# Mutations in a minibinder against ribosomal protein uS19

The target was uS19, a protein of the small ribosomal subunit. Its site comprised mostly helical surface with adjoining loops, and mixed charged side chains with hydrophobic ones.

Target sequence: MAEEVELRQQHYRGKTLEELQELSVREVAQFLPSRARRTVLRNFEKVEKFLQRCEKKWQRNKDVRTHLRDMVIMPKLVGKKIYVHNGKNFQEVNVTIEMIGHRLGEFAPTRGKVSHGKAGVGATRGTRAQKK

Starting binder sequence: SSERARRLAPYVRRFRRELREAMARSGDWDQAFEIKRRIRAEVPDEEDRLWLHRQLMQVIREEIAEYERRQQ

Predicted complex (target, then binder):
Amino acid sequence: MAEEVELRQQHYRGKTLEELQELSVREVAQFLPSRARRTVLRNFEKVEKFLQRCEKKWQRNKDVRTHLRDMVIMPKLVGKKIYVHNGKNFQEVNVTIEMIGHRLGEFAPTRGKVSHGKAGVGATRGTRAQKK
Amino acid sequence: SSERARRLAPYVRRFRRELREAMARSGDWDQAFEIKRRIRAEVPDEEDRLWLHRQLMQVIREEIAEYERRQQ
Repeated sequence: MAEEVELRQQHYRGKTLEELQELSVREVAQFLPSRARRTVLRNFEKVEKFLQRCEKKWQRNKDVRTHLRDMVIMPKLVGKKIYVHNGKNFQEVNVTIEMIGHRLGEFAPTRGKVSHGKAGVGATRGTRAQKK
Repeated sequence: SSERARRLAPYVRRFRRELREAMARSGDWDQAFEIKRRIRAEVPDEEDRLWLHRQLMQVIREEIAEYERRQQ
């Protein structure tokens, strides 16, 4: 209750989460950075179907598990938990407002991936037990 | 009510005009919600502000749809 109200009053680029959640996928796209906007507009039916599936699952108190690592994170996912496949396992992603416009896979690094020799790819090692 | 709609119509017309002007200047819709907040702040009654929220959200949707139509 109080936590949910706090989430709805959080802002993404000057808009409240509540305001963004009132918009359709196509309308939300107009408030995303250019690359994310283009991706969403090209694939709005796929994004809509994913959101509908999530809502149905959450209404039944079921977890959402997905392989759709390229799915652009929409405002309706904020505050929710999504399990995203990383090549070996489903990794829990707790969606925050700062993640809007990014892709689910950005928050579920591939397991067993060694980050050595990876210039310009995000960051450190993709393995769960390693850093550097 | 139709009385609320008539009384608040000038606010809706002003919002649409300011929204169009902001989009024309900036090329994006980023100012839409700031303009909405500012216009709603001029109205003291909570029920009027709620009514305006719904109407101005609809104006935002309409203007985006019109813009997209013109880009095709």

The binder was a 72-residue minibinder whose second and third helices faced the target. All structures and binding effects described here were computed rather than measured, and may be mistaken. Each trial mutated the running best, initially the starting design, and was compared with it.

## Helices 2 and 3 around target Glu22 and Phe31

Trial 1 introduced Arg61Asn in helix 3. The binder's arginine had hydrogen-bonded to the backbone of target Glu22, and had both packed against and formed a salt bridge with target Glu27. For this variant, predicted binding deteriorated sharply. No reliable complex emerged, perhaps because asparagine is too short to reach these partners and has no charge to offer the glutamate.

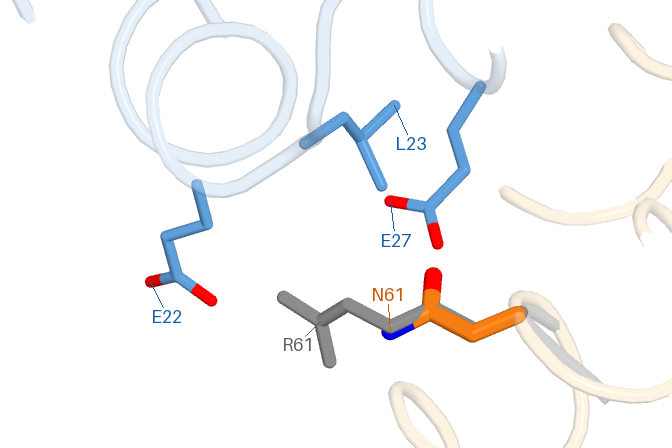
Arg61Asn laid onto the earlier pose, with the old side chain in gray, the new one in orange and target Glu22, Leu23 and Glu27 in blue. Here and below, any dashes link polar atoms that lie close in one sampled model; the text follows the consensus of the predictions, so the two can differ.

Trial 2 tested Ile60Phe, at a helix 3 residue that had only grazed target Phe31. The resulting complex was predicted to be much looser than with the running best. Its arrangement was uncertain, but a rigid ring may have needed more room than the isoleucine had left.

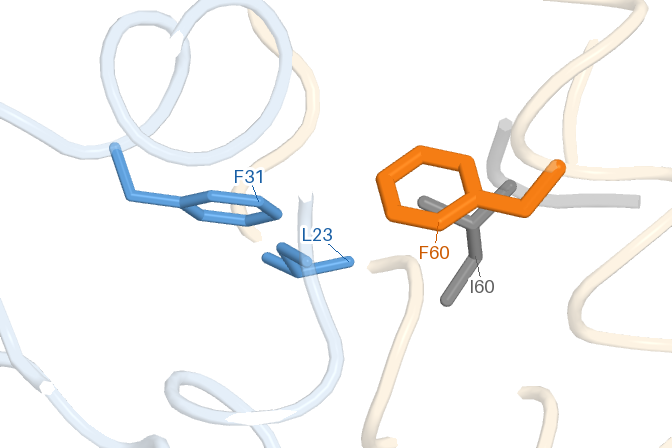
Ile60Phe near target Leu23 and Phe31.

Trial 3 made Phe33Asn in helix 2, where the binder's ring had rested against target Lys15, Glu19 and Phe31. In silico, the mutation greatly lowered affinity. The binder could not be placed with confidence. A small polar amide presumably could not cover the target's aromatic ring and the carbon stems of its charged neighbors.

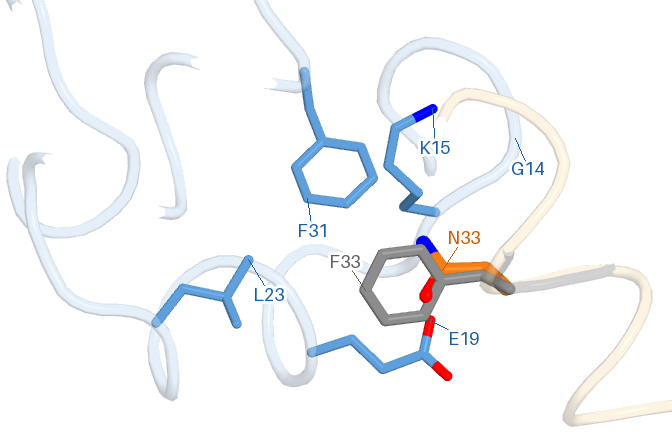
Phe33Asn laid onto the earlier pose, beside target Lys15, Glu19 and Phe31.

In trial 4, Trp29Thr replaced a helix 2 indole that had lain against target Gln30 and Phe31. Set against the running best, the mutant was predicted to be far worse. It gave no dependable binding mode, plausibly because threonine supplies little of tryptophan's broad packing surface.

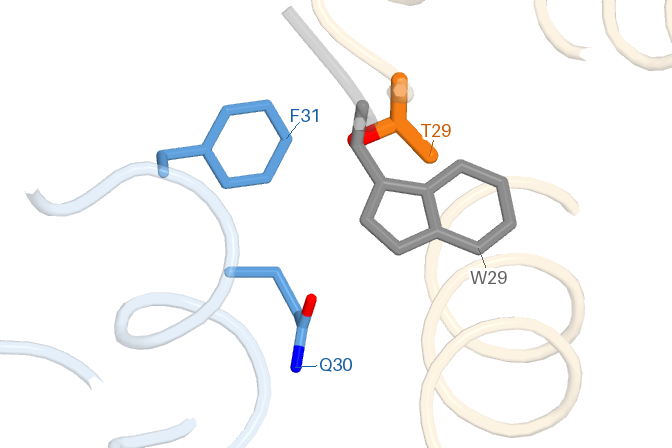
Trp29Thr beside target Gln30 and Phe31.

Trial 5 introduced Arg61Lys, again replacing the arginine that had engaged the target's Glu22 backbone and Glu27 side chain. The computed verdict was an improvement, and this design became the running best. Lysine kept the hydrogen bond, salt bridge and packing, and also touched target Leu23. It retained the charge and most of the reach that asparagine lacked, and its slimmer tip may have fitted more easily than arginine's.

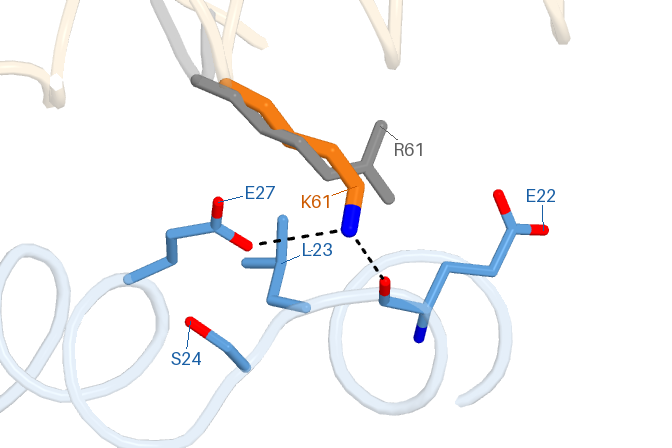
Arg61Lys among target Glu22, Leu23, Ser24 and Glu27.

## The edge at target Arg26 and Gln30, and positions outside the interface

Trial 6 combined Trp29Leu, Lys61Asn and Glu68Asp. The binder's Trp29 had packed against target Gln30 and Phe31, and its Lys61 had engaged target Glu22, Leu23 and Glu27. Its Glu68, in helix 3, had formed a salt bridge with target Arg26 and a hydrogen bond with target Gln30. Binding was predicted to weaken severely, and no credible complex was obtained. Every mutation shortened a contacting side chain. Asparagine at position 61 had been damaging alone, so the effects of the others remained unknown.

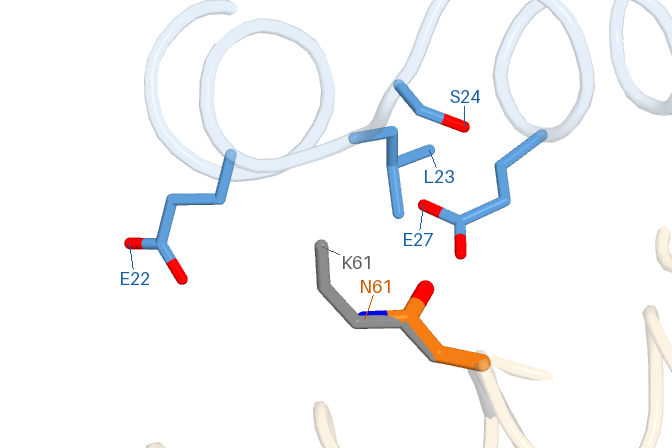
Lys61Asn laid onto the earlier pose, near target Glu22, Leu23 and Glu27.

Trial 7 combined Gln31Pro, Leu56Phe and Glu68Leu. The binder's Gln31 (helix 2) and Leu56 (helix 3) had made no persistent target contact, whereas its Glu68 had paired with target Arg26 and Gln30. The modelled complex was tighter than with the running best, and all three mutations were carried forward. Binder Pro31 and Phe56 still lacked steady contacts. Leu68 packed against target Arg26, and the binder's Ile64, already touching target Gln30 and Phe31, gained packing against target Glu27. Nonpolar contact may have served as well as an exposed salt bridge, which competes with water, but the gain could not be assigned to any one mutation.

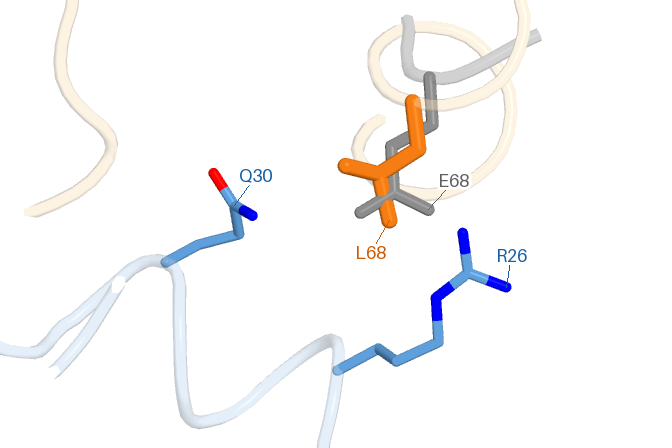
Glu68Leu beside target Arg26 and Gln30.

Trial 8 made Leu50Ala, at a helix 3 position with no lasting target contact. In silico, affinity was essentially unaltered, and the mutation was not kept. Alanine likewise stayed clear of the target, and as a good helix former it probably preserved the local structure.

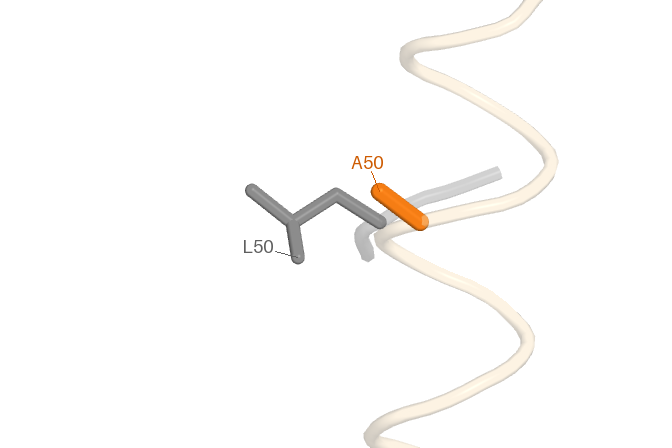
Leu50Ala, with no target residue close enough to be drawn.

Trial 9 tested Tyr67Trp in helix 3, where the binder's tyrosine had just brushed target Gln30. The mutant was predicted to be about equivalent to the running best, which stayed in place. The larger ring did pack against that glutamine, but extra contact with a polar residue at the rim apparently added little.

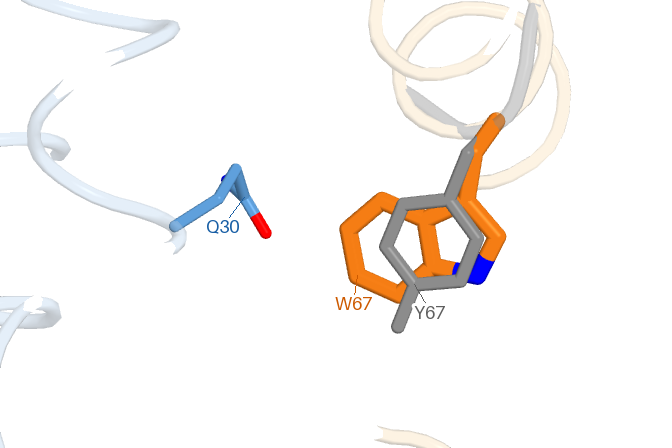
Tyr67Trp beside target Gln30.

Trial 10 introduced Ile39Leu at a helix 2 residue that had not steadily engaged the target. The computed verdict was no appreciable difference, so isoleucine was retained. Leucine made no regular contact either, and an exchange between similar hydrophobic residues presumably left the binding face undisturbed.

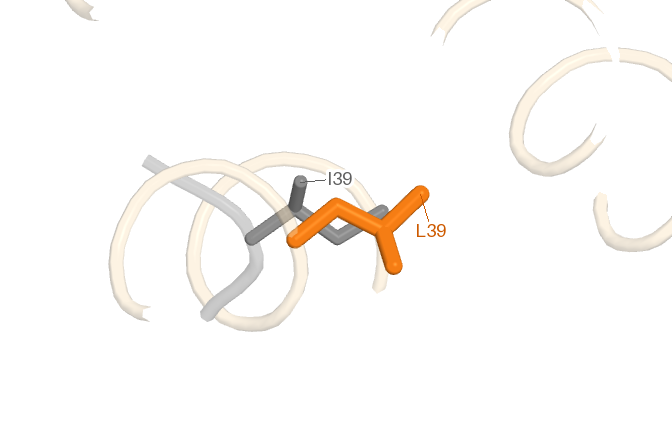
Ile39Leu, with no target residue within drawing range.

## Contacts from target Arg13 to Phe31

Trial 11 combined Trp29Lys, Ile60Met and Lys61Pro. The binder's Trp29 had covered target Gln30 and Phe31, its Ile60 had lightly touched that same Phe31, and its Lys61 had engaged the target's Glu22 backbone and Glu27. For this variant, predicted binding deteriorated greatly, with no trustworthy placement on the target. Losing the indole, losing the charge at position 61 and putting proline within helix 3 were all plausible causes that could not be separated.

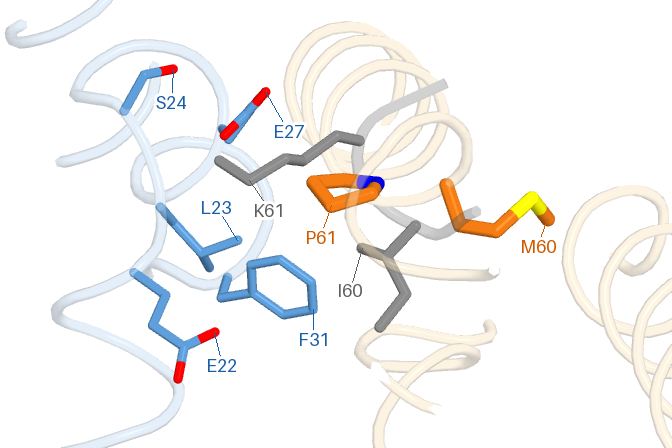
Lys61Pro and Ile60Met laid onto the earlier pose, near target Glu22, Leu23, Glu27 and Phe31.

Trial 12 combined Asp30Gln, Phe33Gly and His53Ile. In helix 2, Asp30 had formed salt bridges with target Arg13 and Lys15, and Phe33 had packed against target Lys15, Glu19 and Phe31. In helix 3, His53 had hydrogen-bonded to target Glu22. The complex was expected to be far looser than with the running best, and its geometry was unresolved. The variant gave up a charge, an aromatic surface and a hydrogen-bonding group together, so no single loss could be blamed.

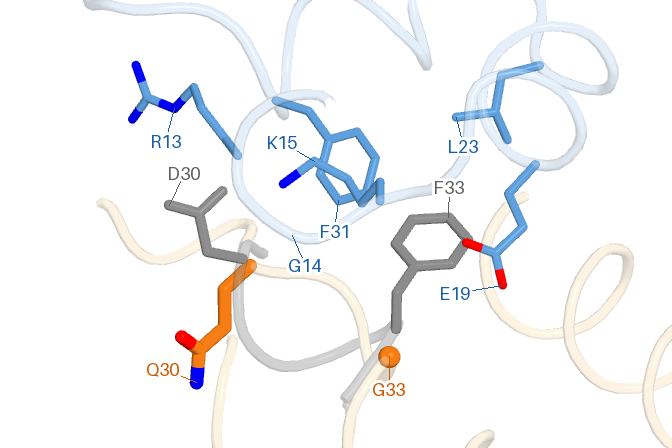
Phe33Gly and Asp30Gln laid onto the earlier pose, near target Arg13, Lys15, Glu19 and Phe31.

Trial 13 made His53Thr alone, replacing the binder's histidine that had hydrogen-bonded to target Glu22. In silico, affinity fell steeply. Threonine made no sustained contact with the target. Although its hydroxyl can form hydrogen bonds, the side chain was probably too short to reach the glutamate.

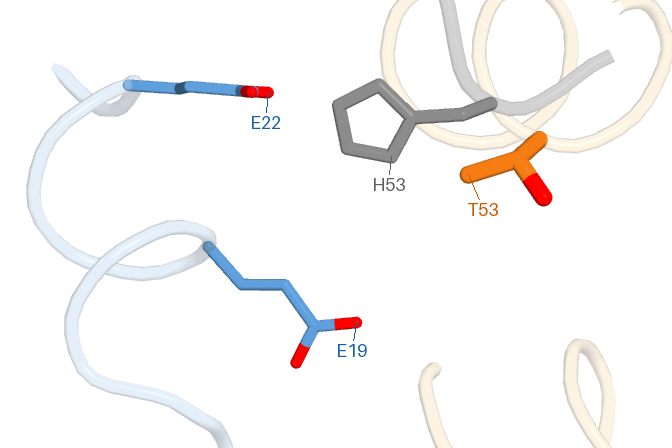
His53Thr near target Glu19 and Glu22.

Trial 14 tested Phe33Val, removing the binder's ring from target Lys15, Glu19 and Phe31. Relative to the running best, the prediction was much worse, and no convincing complex formed. Valine is nonpolar but small and less suited to helices, which suggested that hydrophobicity alone was insufficient here.

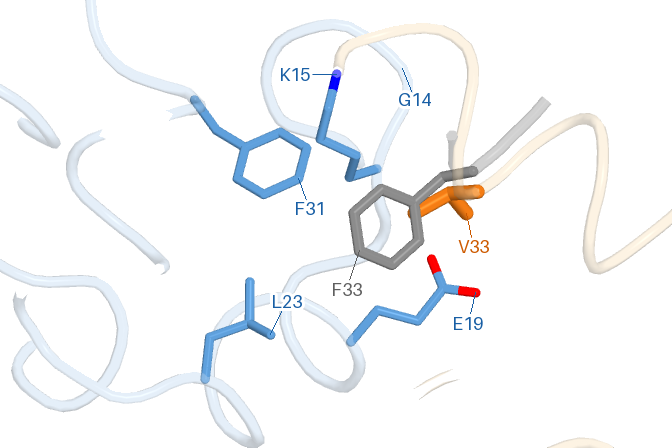
Phe33Val beside target Lys15, Glu19 and Phe31.

Trial 15 introduced Phe33Arg in place of the same ring, which had spanned target Lys15, Glu19 and Phe31. The computed verdict was a large loss, without a well-defined binding mode. Arginine is long and could in principle pair with target Glu19, but it would also bring positive charge near target Lys15. Together with the asparagine and valine results, this pointed to a need for a side chain that was both large and nonpolar.

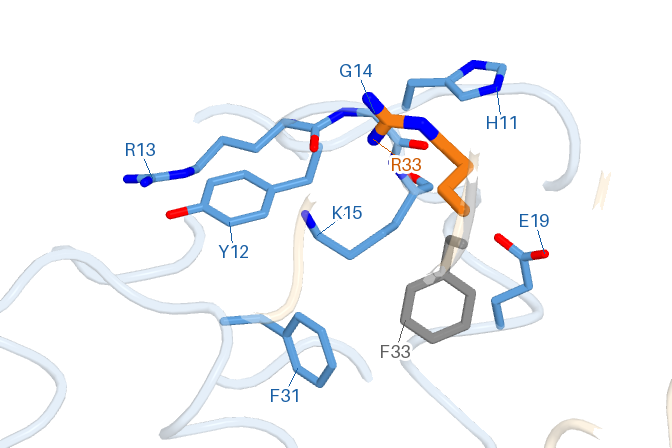
Phe33Arg laid onto the earlier pose, near target Arg13, Lys15, Glu19 and Phe31.

Trial 16 made Lys61Glu, reversing the charge of the binder residue that had bonded to the target's Glu22 backbone and Glu27 side chain. Predicted binding deteriorated drastically, and the binder's position became uncertain. A carboxylate cannot donate a hydrogen bond to a backbone carbonyl and would probably repel target Glu27.

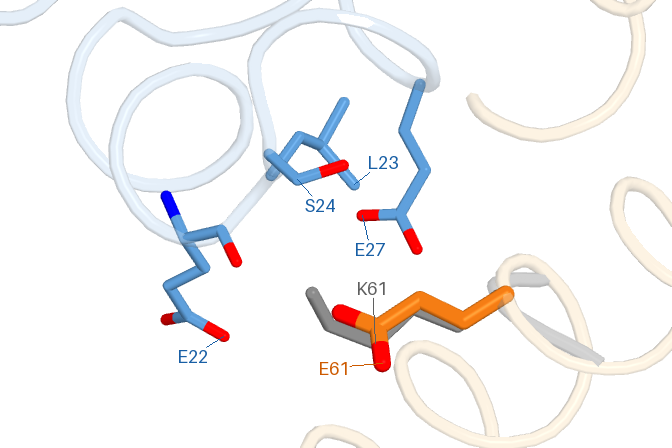
Lys61Glu laid onto the earlier pose, near target Glu22, Leu23 and Glu27.

## Helix 1 and the contacts at target Gly14 and Leu23

Trial 17 tested Met23Arg in the binder's first helix, where methionine had made no stable target contact. The complex was predicted to be tighter than with the running best, and the mutation was adopted. Arginine also lacked steady contact with the target, so the contacts did not explain the gain.

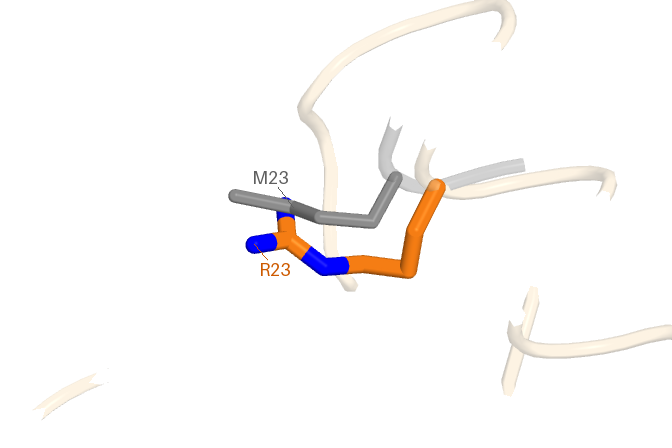
Met23Arg, with no target residue near enough to be shown.

Trial 18 combined Arg37Thr, Glu46Gln and Met57Tyr. Arg37, in helix 2, had hydrogen-bonded to the backbone of target Gly14. In helix 3, Glu46 had made no consistent contact, and Met57 had nestled against target Glu19, Glu22 and Leu23. In silico, these mutations lowered affinity substantially, and no reliable complex emerged. Threonine may have fallen short of the loop, or tyrosine may have crowded a space suited to flexible methionine, but neither was tested alone.

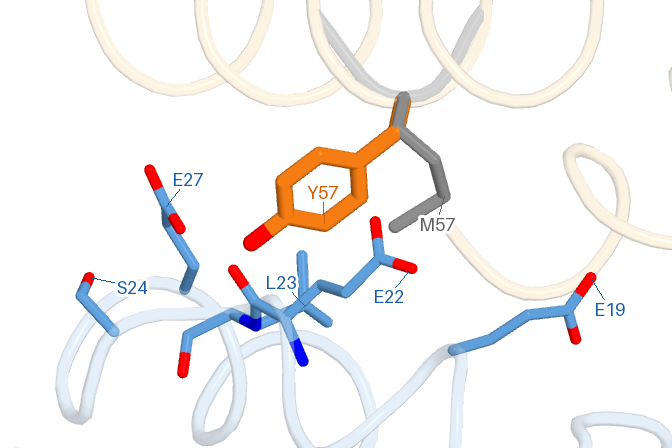
Met57Tyr laid onto the earlier pose, among target Glu19, Glu22 and Leu23.

## The resulting design

The best design overall came from trial 17 and carried Met23Arg, Gln31Pro, Leu56Phe, Arg61Lys and Glu68Leu. It was predicted to bind far better than the starting design, and its interface was modelled with confidence.

Final binder sequence: SSERARRLAPYVRRFRRELREARARSGDWDPAFEIKRRIRAEVPDEEDRLWLHRQFMQVIKEEIAEYLRRQQ

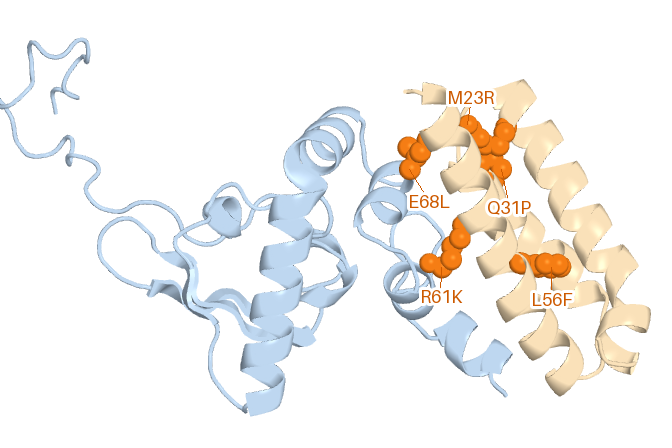
The whole final complex, with the target in pale blue, the binder in pale orange and side chains that differ from the start as orange spheres.

## What the predictions favored at this site

The predictions favored large aromatic residues around target Phe31, with binder Trp29 also covering target Gln30 and binder Phe33 reaching target Lys15 and Glu19. At the acidic patch, they favored a long, positive side chain at binder position 61, lysine over arginine, to engage target Glu27 and the Glu22 backbone. Position 53 appeared to need a hydrogen-bonding side chain with histidine's reach to target Glu22.

The other binder contacts were retained without being tested singly. Asp30 paired with target Lys15, Lys36 paired with target Glu19, and Arg37 bonded to the target's Gly14 backbone. Met57 and Ile64 supplied nonpolar packing, and Leu68 against target Arg26 showed that a salt bridge there was dispensable in the models.

The predictions argued against small or charged replacements for binder Phe33, a small residue in place of Trp29, a short side chain at position 53, short or acidic residues at position 61, and an aromatic ring at position 60.